# Substitutions in a nanobody against threonine–tRNA ligase

The starting design was a nanobody modelled against a largely helical surface of an animal threonine–tRNA ligase. The structures and binding outcomes described here all came from computation, and none was measured.

Target sequence: MIHRAILGSVERMLAILAENYAGKWPFWLSPFQVMVIPTGASTEDYAKEVQRIIHEHGFMVDVDTDQGTTFSKKIRKAQLAQYNFILVVGDREKQNSTVNIRTRDSKQHGERSLTELVSRLSELCESRVRNAEEVF

Starting nanobody: QVQLQESGGGLVQAGGSLRLSCAASGSINSNPVMGWYRQAPGKQREFVAISSRSLPTLAGSVKGRFTISRDNAKNTVYLQMNSLEPEDTAVYYCNVNQRRSDYWGQGTQVTVSA

Predicted complex (target, then binder):
């Protein structure tokens, strides 16, 4: 009885959460926490490294190196997909080992070190805030 | 405030090893994110390694040669550097982030001779 209820309650809870949030998941529950977007071909390797770093620290993260879309389209696509944070990496960020942080609601938090990024994402998950994009 | 003290730098031949230490003191959270960056002459400070909740990440250029670890009881992070190459020559900086602030040590020189 308990075993079947636990399995069913997980699927039921996921369905309730998906319906309640309408795809705009709070960061700590999001299947789409972070998207990394390079500004051009010269920063694709750095974008992949940033993705790996964030993934190794336990976050849901993707990288968009699609050669067939513009930078602006990549940003819009990630926002429509409701990624909580969008990390832009250009030549400056590659040289400085930083990221430039945007949100799904187009708020910009600016350039941050990789250490601060990991620290802040960890804090936002632990605190389970509903407005992570606002309070970053 | 947070104070960081690096140690363990020095001169070593290519292929050699060094172990860097960074002791953090002052107002330290229980589980700060700690890491290492390095700056070679004429270059910007670059990422080397991060430890968050004892989960290690290394920069791709040092993965397999370097290891990061920490002793939470001593608020100390370590960087074990093996198979050193001349391009690893740099000042190595310890870094801690907490409360939206990055704290940096003074750096320790690592010089790898051919």
């Amino acid at each position: 009885m308990i075993h079947r209820a636990i399995l069913g309650s997980v699927e039921r809870m996921l369905a309730i959460l998906a319906e309640n949030y309408a795809g705009k998941w709070p960061f700590w529950l999001s299947p789409f926490q972070v998207m990394v977007i390079p500004t051009g071909a010269s920063t694709e390797d750095y974008a992949k490294e940033v993705q790996r770093i964030i993934h190794e620290h336990g976050f849901m993260v993707d990288v968009d190196t699609d050669q067939g879309t513009t930078f602006s389209k990549k940003i819009r696509k990630a926002q429509l997909a409701q990624y909580n944070f969008i990390l832009v990496v250009g030549d400056r960020e590659k040289q400085n080992s930083t990221v430039n942080i945007r949100t799904r609601d187009s708020k910009q938090h600016g350039e941050r070190s990789l250490t601060e990024l990991v620290s802040r994402l960890s804090e936002l998950c632990e605190s389970r805030v509903r407005n992570a994009e606002e309070v970053f | 405030q947070v104070q960081l003290q690096e140690s363990g730098g020095g001169l070593v031949q290519a292929g050699g090893s060094l172990r860097l230490s960074c002791a953090a003191s002052g107002s330290i959270n229980s589980n700060p994110v700690m890491g290492w960056y390095r700056q070679a002459p004429g270059k910007q400070r670059e990422f080397v390694a991060i430890s968050s909740r004892s989960l290690p990440t290394l920069a791709g250029s040092v993965k397999g040669r370097f290891t990061i670890s920490r002793d939470n009881a001593k608020n100390t992070v370590y960087l074990q550097m093996n198979s050193l190459e001349p391009e690893d020559t740099a000042v190595y900086y310890c870094n801690v982030n907490q409360r939206r602030s990055d704290y940096w040590g003074q750096g320790t020189q690592v010089t790898v001779s051919a």

Residues are numbered sequentially along each chain, without antibody conventions. The nanobody's Val33, Tyr37, Ile50, Asn95 and Asn97 gathered around target Thr115, while framework residue Phe47 rested on target Ile53 and Leu114. CDR2 lay against target Glu56 and His57, and CDR3 reached target Glu116, Ser119 and Arg120. Each variant was built on, and compared with, the best design so far, called the baseline.

1. With histidine in place of Ser52, glutamate in place of Ala59 and serine in place of Asn95, predicted affinity was much lower. The histidine gained contacts with target Val118 and Ser122. However, the glutamate put negative charge near target Glu49, and the shorter serine lost the hydrogen bond and packing with target Thr115. Either could have hurt, but the substitutions were not separated.

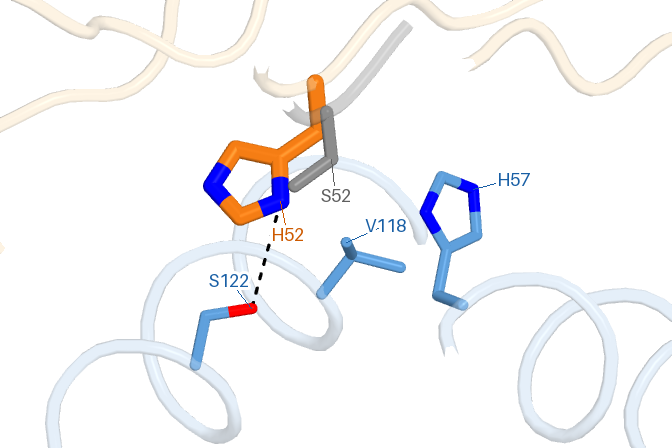
Histidine in place of Ser52 near target His57, Val118 and Ser122, with the old side chain gray, the new one orange and target residues blue. These views use one predicted model apiece and draw its polar contacts as dashes; the text follows the consensus of the predictions, so the two can differ.

2. Aspartate in place of Arg100 was predicted to be deleterious. The arginine had packed against target Arg120, despite their like charges, and hydrogen-bonded to the backbone of target Val135. Aspartate exchanged these contacts for a salt bridge with Arg120, apparently a poor trade in this baseline.

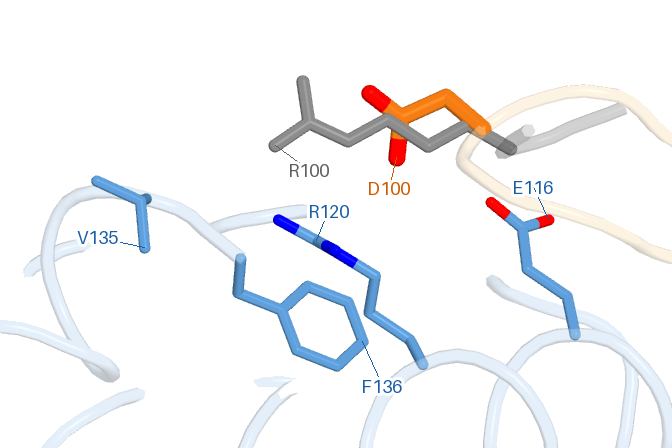
Aspartate in place of Arg100, with target Arg120 and Val135.

3. Leucine in place of Arg100 was also expected to give a weaker binder. Its side chain could not donate a hydrogen bond and found no lasting contact. Nanobody Asp102 lost its bond to target Ser113, and new contacts from nanobody Tyr37 and Arg99 seemingly did not compensate.

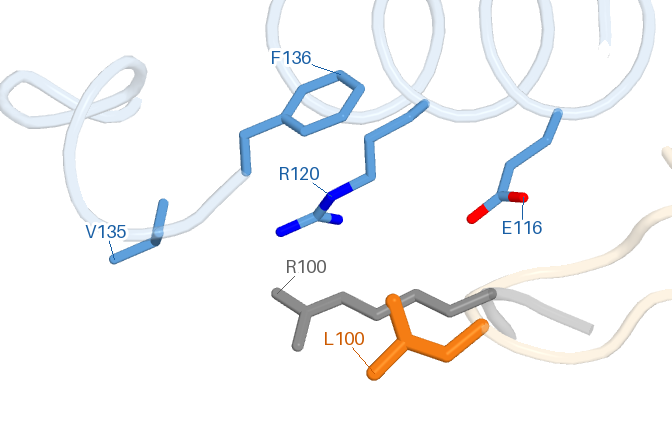
Leucine in place of Arg100, with target Arg120 and Val135.

4. Serine in place of Leu58 gave higher predicted affinity and entered the baseline. Both residues bonded to target Arg52 through their backbone, so the benefit may have been indirect. Nanobody Ser52 and Arg53 gained contacts with target His57, although nanobody Thr57 stopped packing there and Lys63 lost its salt bridge to target Glu56.

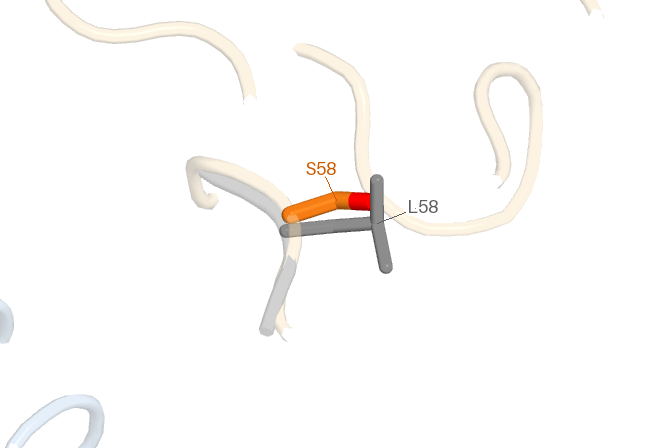
Serine in place of Leu58, with no target residue near enough to draw.

5. Arginine in place of Pro56, serine in place of Thr57 and alanine in place of Asn97 were together predicted to be advantageous, and all were carried forward. Position 56 remained peripheral, and Ser57 preserved threonine's contacts with target Ile53, Glu56 and His57. Ala97 still packed against target Thr115 and used its backbone to bond to target Ser119. Around them, nanobody Val33 and Tyr37 gained packing, and Ser52 replaced Arg53 in hydrogen-bonding to target His57. Smaller side chains may have let the surfaces settle together, though no single substitution could be credited.

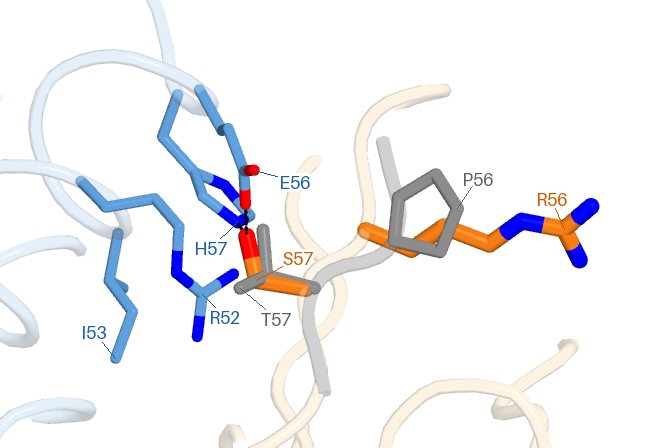
Serine in place of Thr57 and arginine in place of Pro56, with target Ile53, Glu56 and His57.

6. Serine in place of Arg56 was predicted to be neutral, so arginine stayed. Both only grazed target Glu56 and His57, suggesting that arginine's length and charge contributed little here.

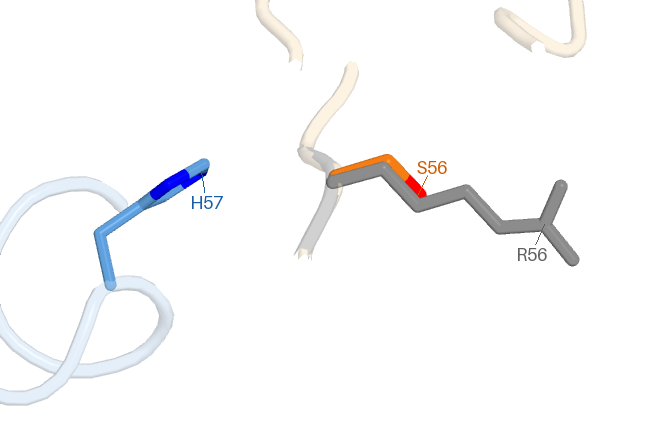
Serine in place of Arg56, with target His57.

7. The variant with arginine in place of Ser52, glycine in place of Ser58 and histidine in place of Asp102 was expected to be a far weaker binder. The arginine engaged target His57 and Ser122, and the new histidine bonded to target Glu116. Yet CDR2 lost its backbone bond to target Arg52, its salt bridge to target Glu126 and Ser57's hold on target Ile53 and Glu56. A bulky arginine or a flexible glycine may have unsettled the loop.

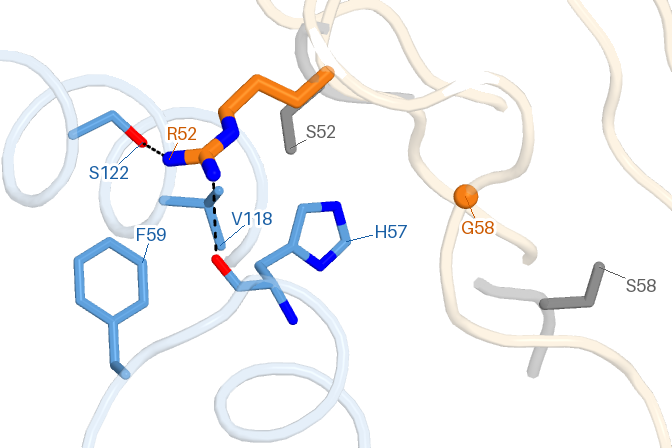
Arginine in place of Ser52 and glycine in place of Ser58, with target His57, Val118 and Ser122.

8. Histidine in place of Ser57 was predicted to be severely damaging by itself. The ring kept contact with target Ile53 and Glu56 but bonded to target Glu49 instead of target His57. Nanobody Ile50 also left target His57, and Ser58 lost its bond to target Arg52. The site probably lacked room for a ring.

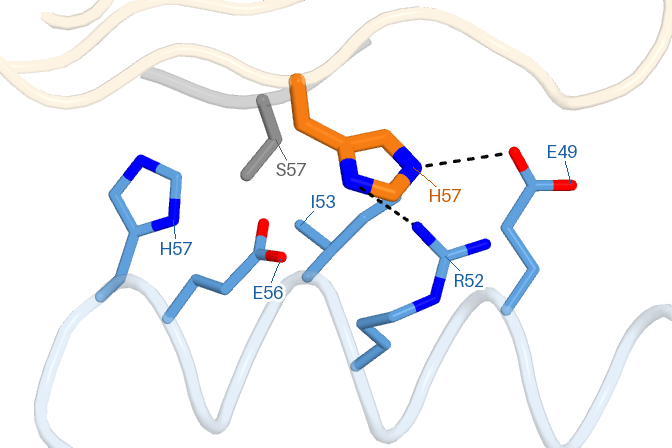
Histidine in place of nanobody Ser57, with target Glu49, Ile53, Glu56 and His57.

9. Predicted affinity hardly moved with arginine in place of Leu55, tyrosine in place of Arg99 and asparagine in place of Asp102. Arg55 added a bond to the backbone of target Glu56, Tyr99 retained a backbone bond to target Glu123, and Asn102 removed a negative charge beside target Glu116. These plausible changes brought no net gain, and the baseline stood.

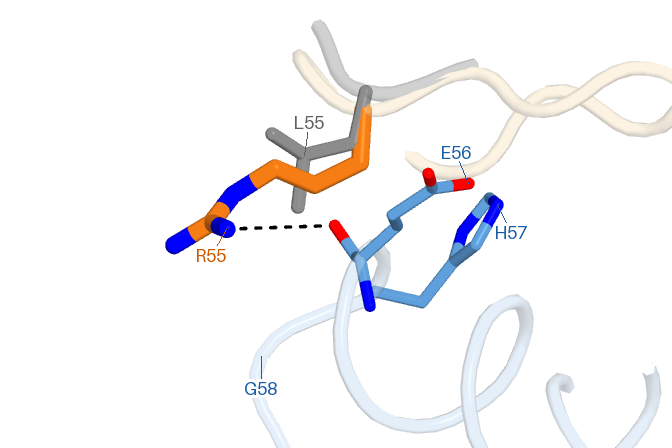
Arginine in place of Leu55, with target Glu56 and His57.

10. Glycine in place of Ser52, glutamate in place of Arg100 and arginine in place of Asp102 lowered predicted affinity. Arg102 formed a salt bridge with target Glu116 but also approached the positive target Arg112. Gly52 lost the bond to target His57, and Glu100 found no stable partner. Pairing opposite charges evidently was not enough.

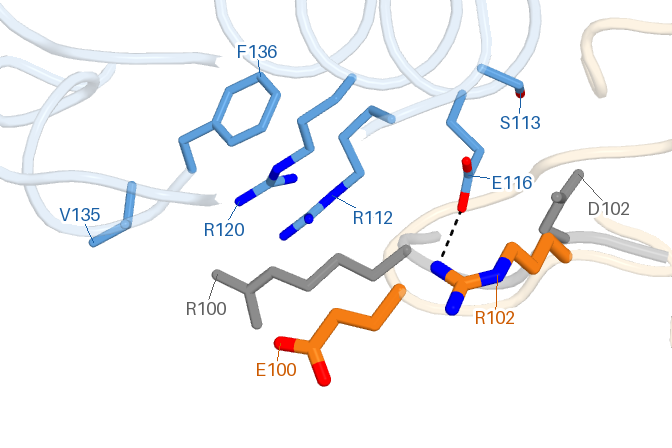
Arginine in place of Asp102 and glutamate in place of Arg100, with target Arg112, Glu116 and Arg120.

11. Threonine in place of Val33, valine in place of Ile50 and leucine in place of Arg100 were predicted to be tolerated, but were not kept. Threonine, shaped like valine, preserved its packing, while Val50 lost only target Val118. Leu100 now lay against target Arg120, unlike in variant 3, so its effect may have depended on the surrounding sequence.

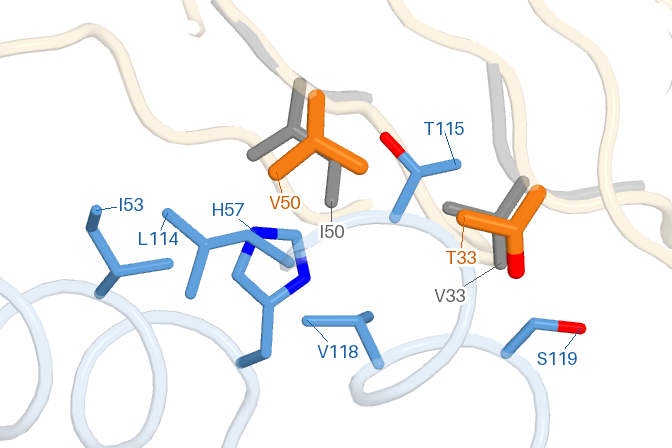
Valine in place of Ile50 and threonine in place of Val33, with target His57, Thr115 and Val118.

12. Glycine in place of Arg99 left predicted affinity about level and the baseline unchanged. The hydrogen bond to target Glu123 came from the nanobody's backbone, which probably explained why the side chain was dispensable.

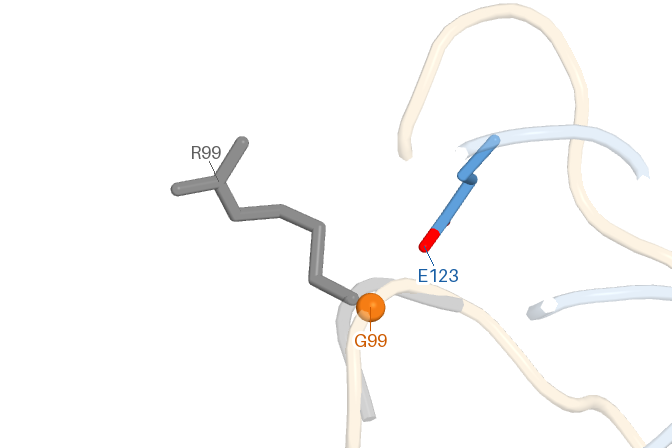
Glycine in place of Arg99, with target Glu123.

13. Tyrosine in place of Arg53, asparagine in place of Leu55 and phenylalanine in place of Arg56 were predicted to be neutral and were not adopted. Asn55 still leaned on target His57, and Phe56 stayed at the margin. The salt bridge from position 53 to target Glu126 disappeared, so either it mattered little or new CDR3 contacts offset the loss.

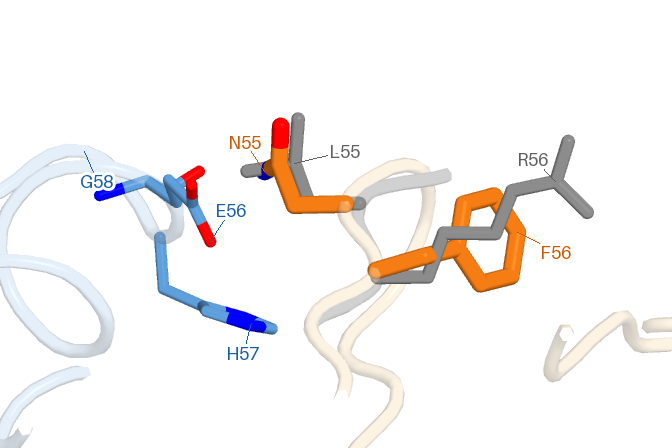
Asparagine in place of Leu55 and phenylalanine in place of Arg56, with target Glu56 and His57.

14. With histidine in place of Ser58, the nanobody was expected to bind about equally well, and serine stayed. The backbone bond to target Arg52 survived, as it had with leucine. That shared contact did not explain why leucine had fared worse.

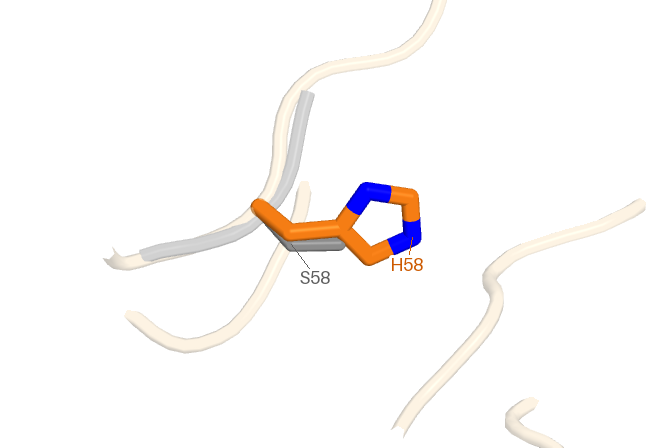
Histidine in place of Ser58, with no target residue near enough to draw.

15. Methionine in place of Ile50, threonine in place of Ser52 and lysine in place of Ala97 were predicted to be strongly deleterious. The old residues had contacted target His57, Thr115, Val118 and Ser119. Longer or bulkier replacements may have crowded this patch, but the variant could not be placed reliably, leaving its contacts unknown.

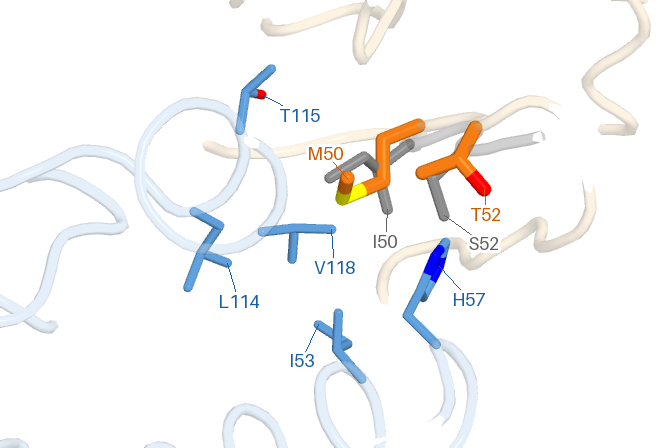
Methionine in place of Ile50 and threonine in place of Ser52, overlaid on the baseline pose, with target His57, Thr115 and Val118.

16. Tyrosine in place of Asn95 made predicted affinity far lower. Asparagine had both packed against and hydrogen-bonded to target Thr115. No dependable arrangement emerged for the variant, so a clash from the large aromatic ring remained only an inference.

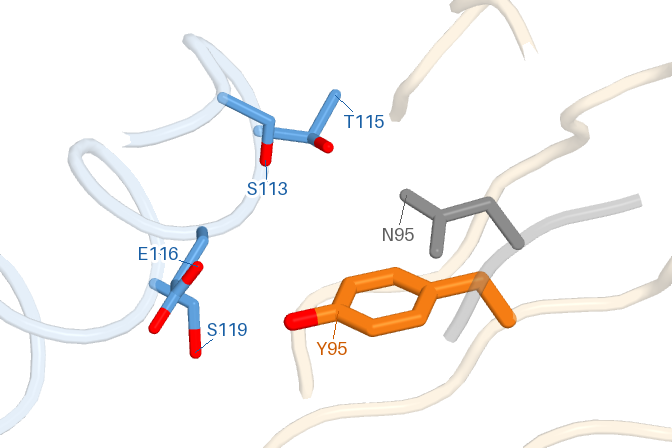
Tyrosine in place of Asn95, with target Ser113, Thr115 and Glu116.

17. Arginine in place of Leu55, glycine in place of Arg100 and threonine in place of Asp102 were predicted to be tolerated, without displacing the baseline. Glycine gave up the contacts with target Arg120 and Val135. New hydrogen bonds, from Arg55 to the backbone of target Glu56 and from Thr102 to target Glu116, may have made up the difference.

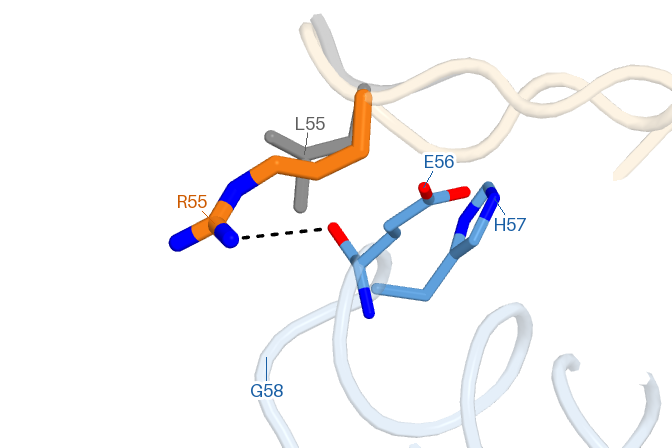
Arginine in place of Leu55, with target Glu56, His57 and Gly58.

The best design overall was variant 5, with arginine in place of Pro56, serine in place of both Thr57 and Leu58, and alanine in place of Asn97. Its predicted affinity was far higher than that of the starting design, and its interface was modelled with confidence.

Final nanobody: QVQLQESGGGLVQAGGSLRLSCAASGSINSNPVMGWYRQAPGKQREFVAISSRSLRSSAGSVKGRFTISRDNAKNTVYLQMNSLEPEDTAVYYCNVAQRRSDYWGQGTQVTVSA

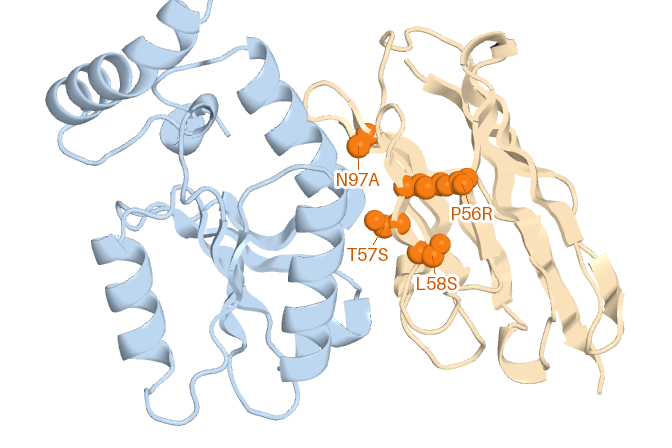
The whole final complex, with the target pale blue, the nanobody pale orange and side chains that differ from the start as orange spheres.

Taken together, the predictions favored a binder that closely surrounded target Thr115, using compact branched side chains at 33 and 50, tyrosine at 37, asparagine at 95 and alanine at 97, with aromatic Phe47 covering the neighboring hydrophobic patch. Against the target helix bearing Arg52, Glu56 and His57, they favored small hydroxyl side chains at nanobody positions 52 and 57, and serine or histidine at 58 with its backbone bond intact.

Nanobody positions 53, 55, 56 and 99 accepted varied chemistry. Arginine was the safest choice at 100, where replacements were tolerated only alongside other substitutions. The predictions argued against rings at 57 and 95 and, less certainly, against enlarging Ser52, which was tried only in combination. They gave no support to sacrificing existing contacts for a new salt bridge.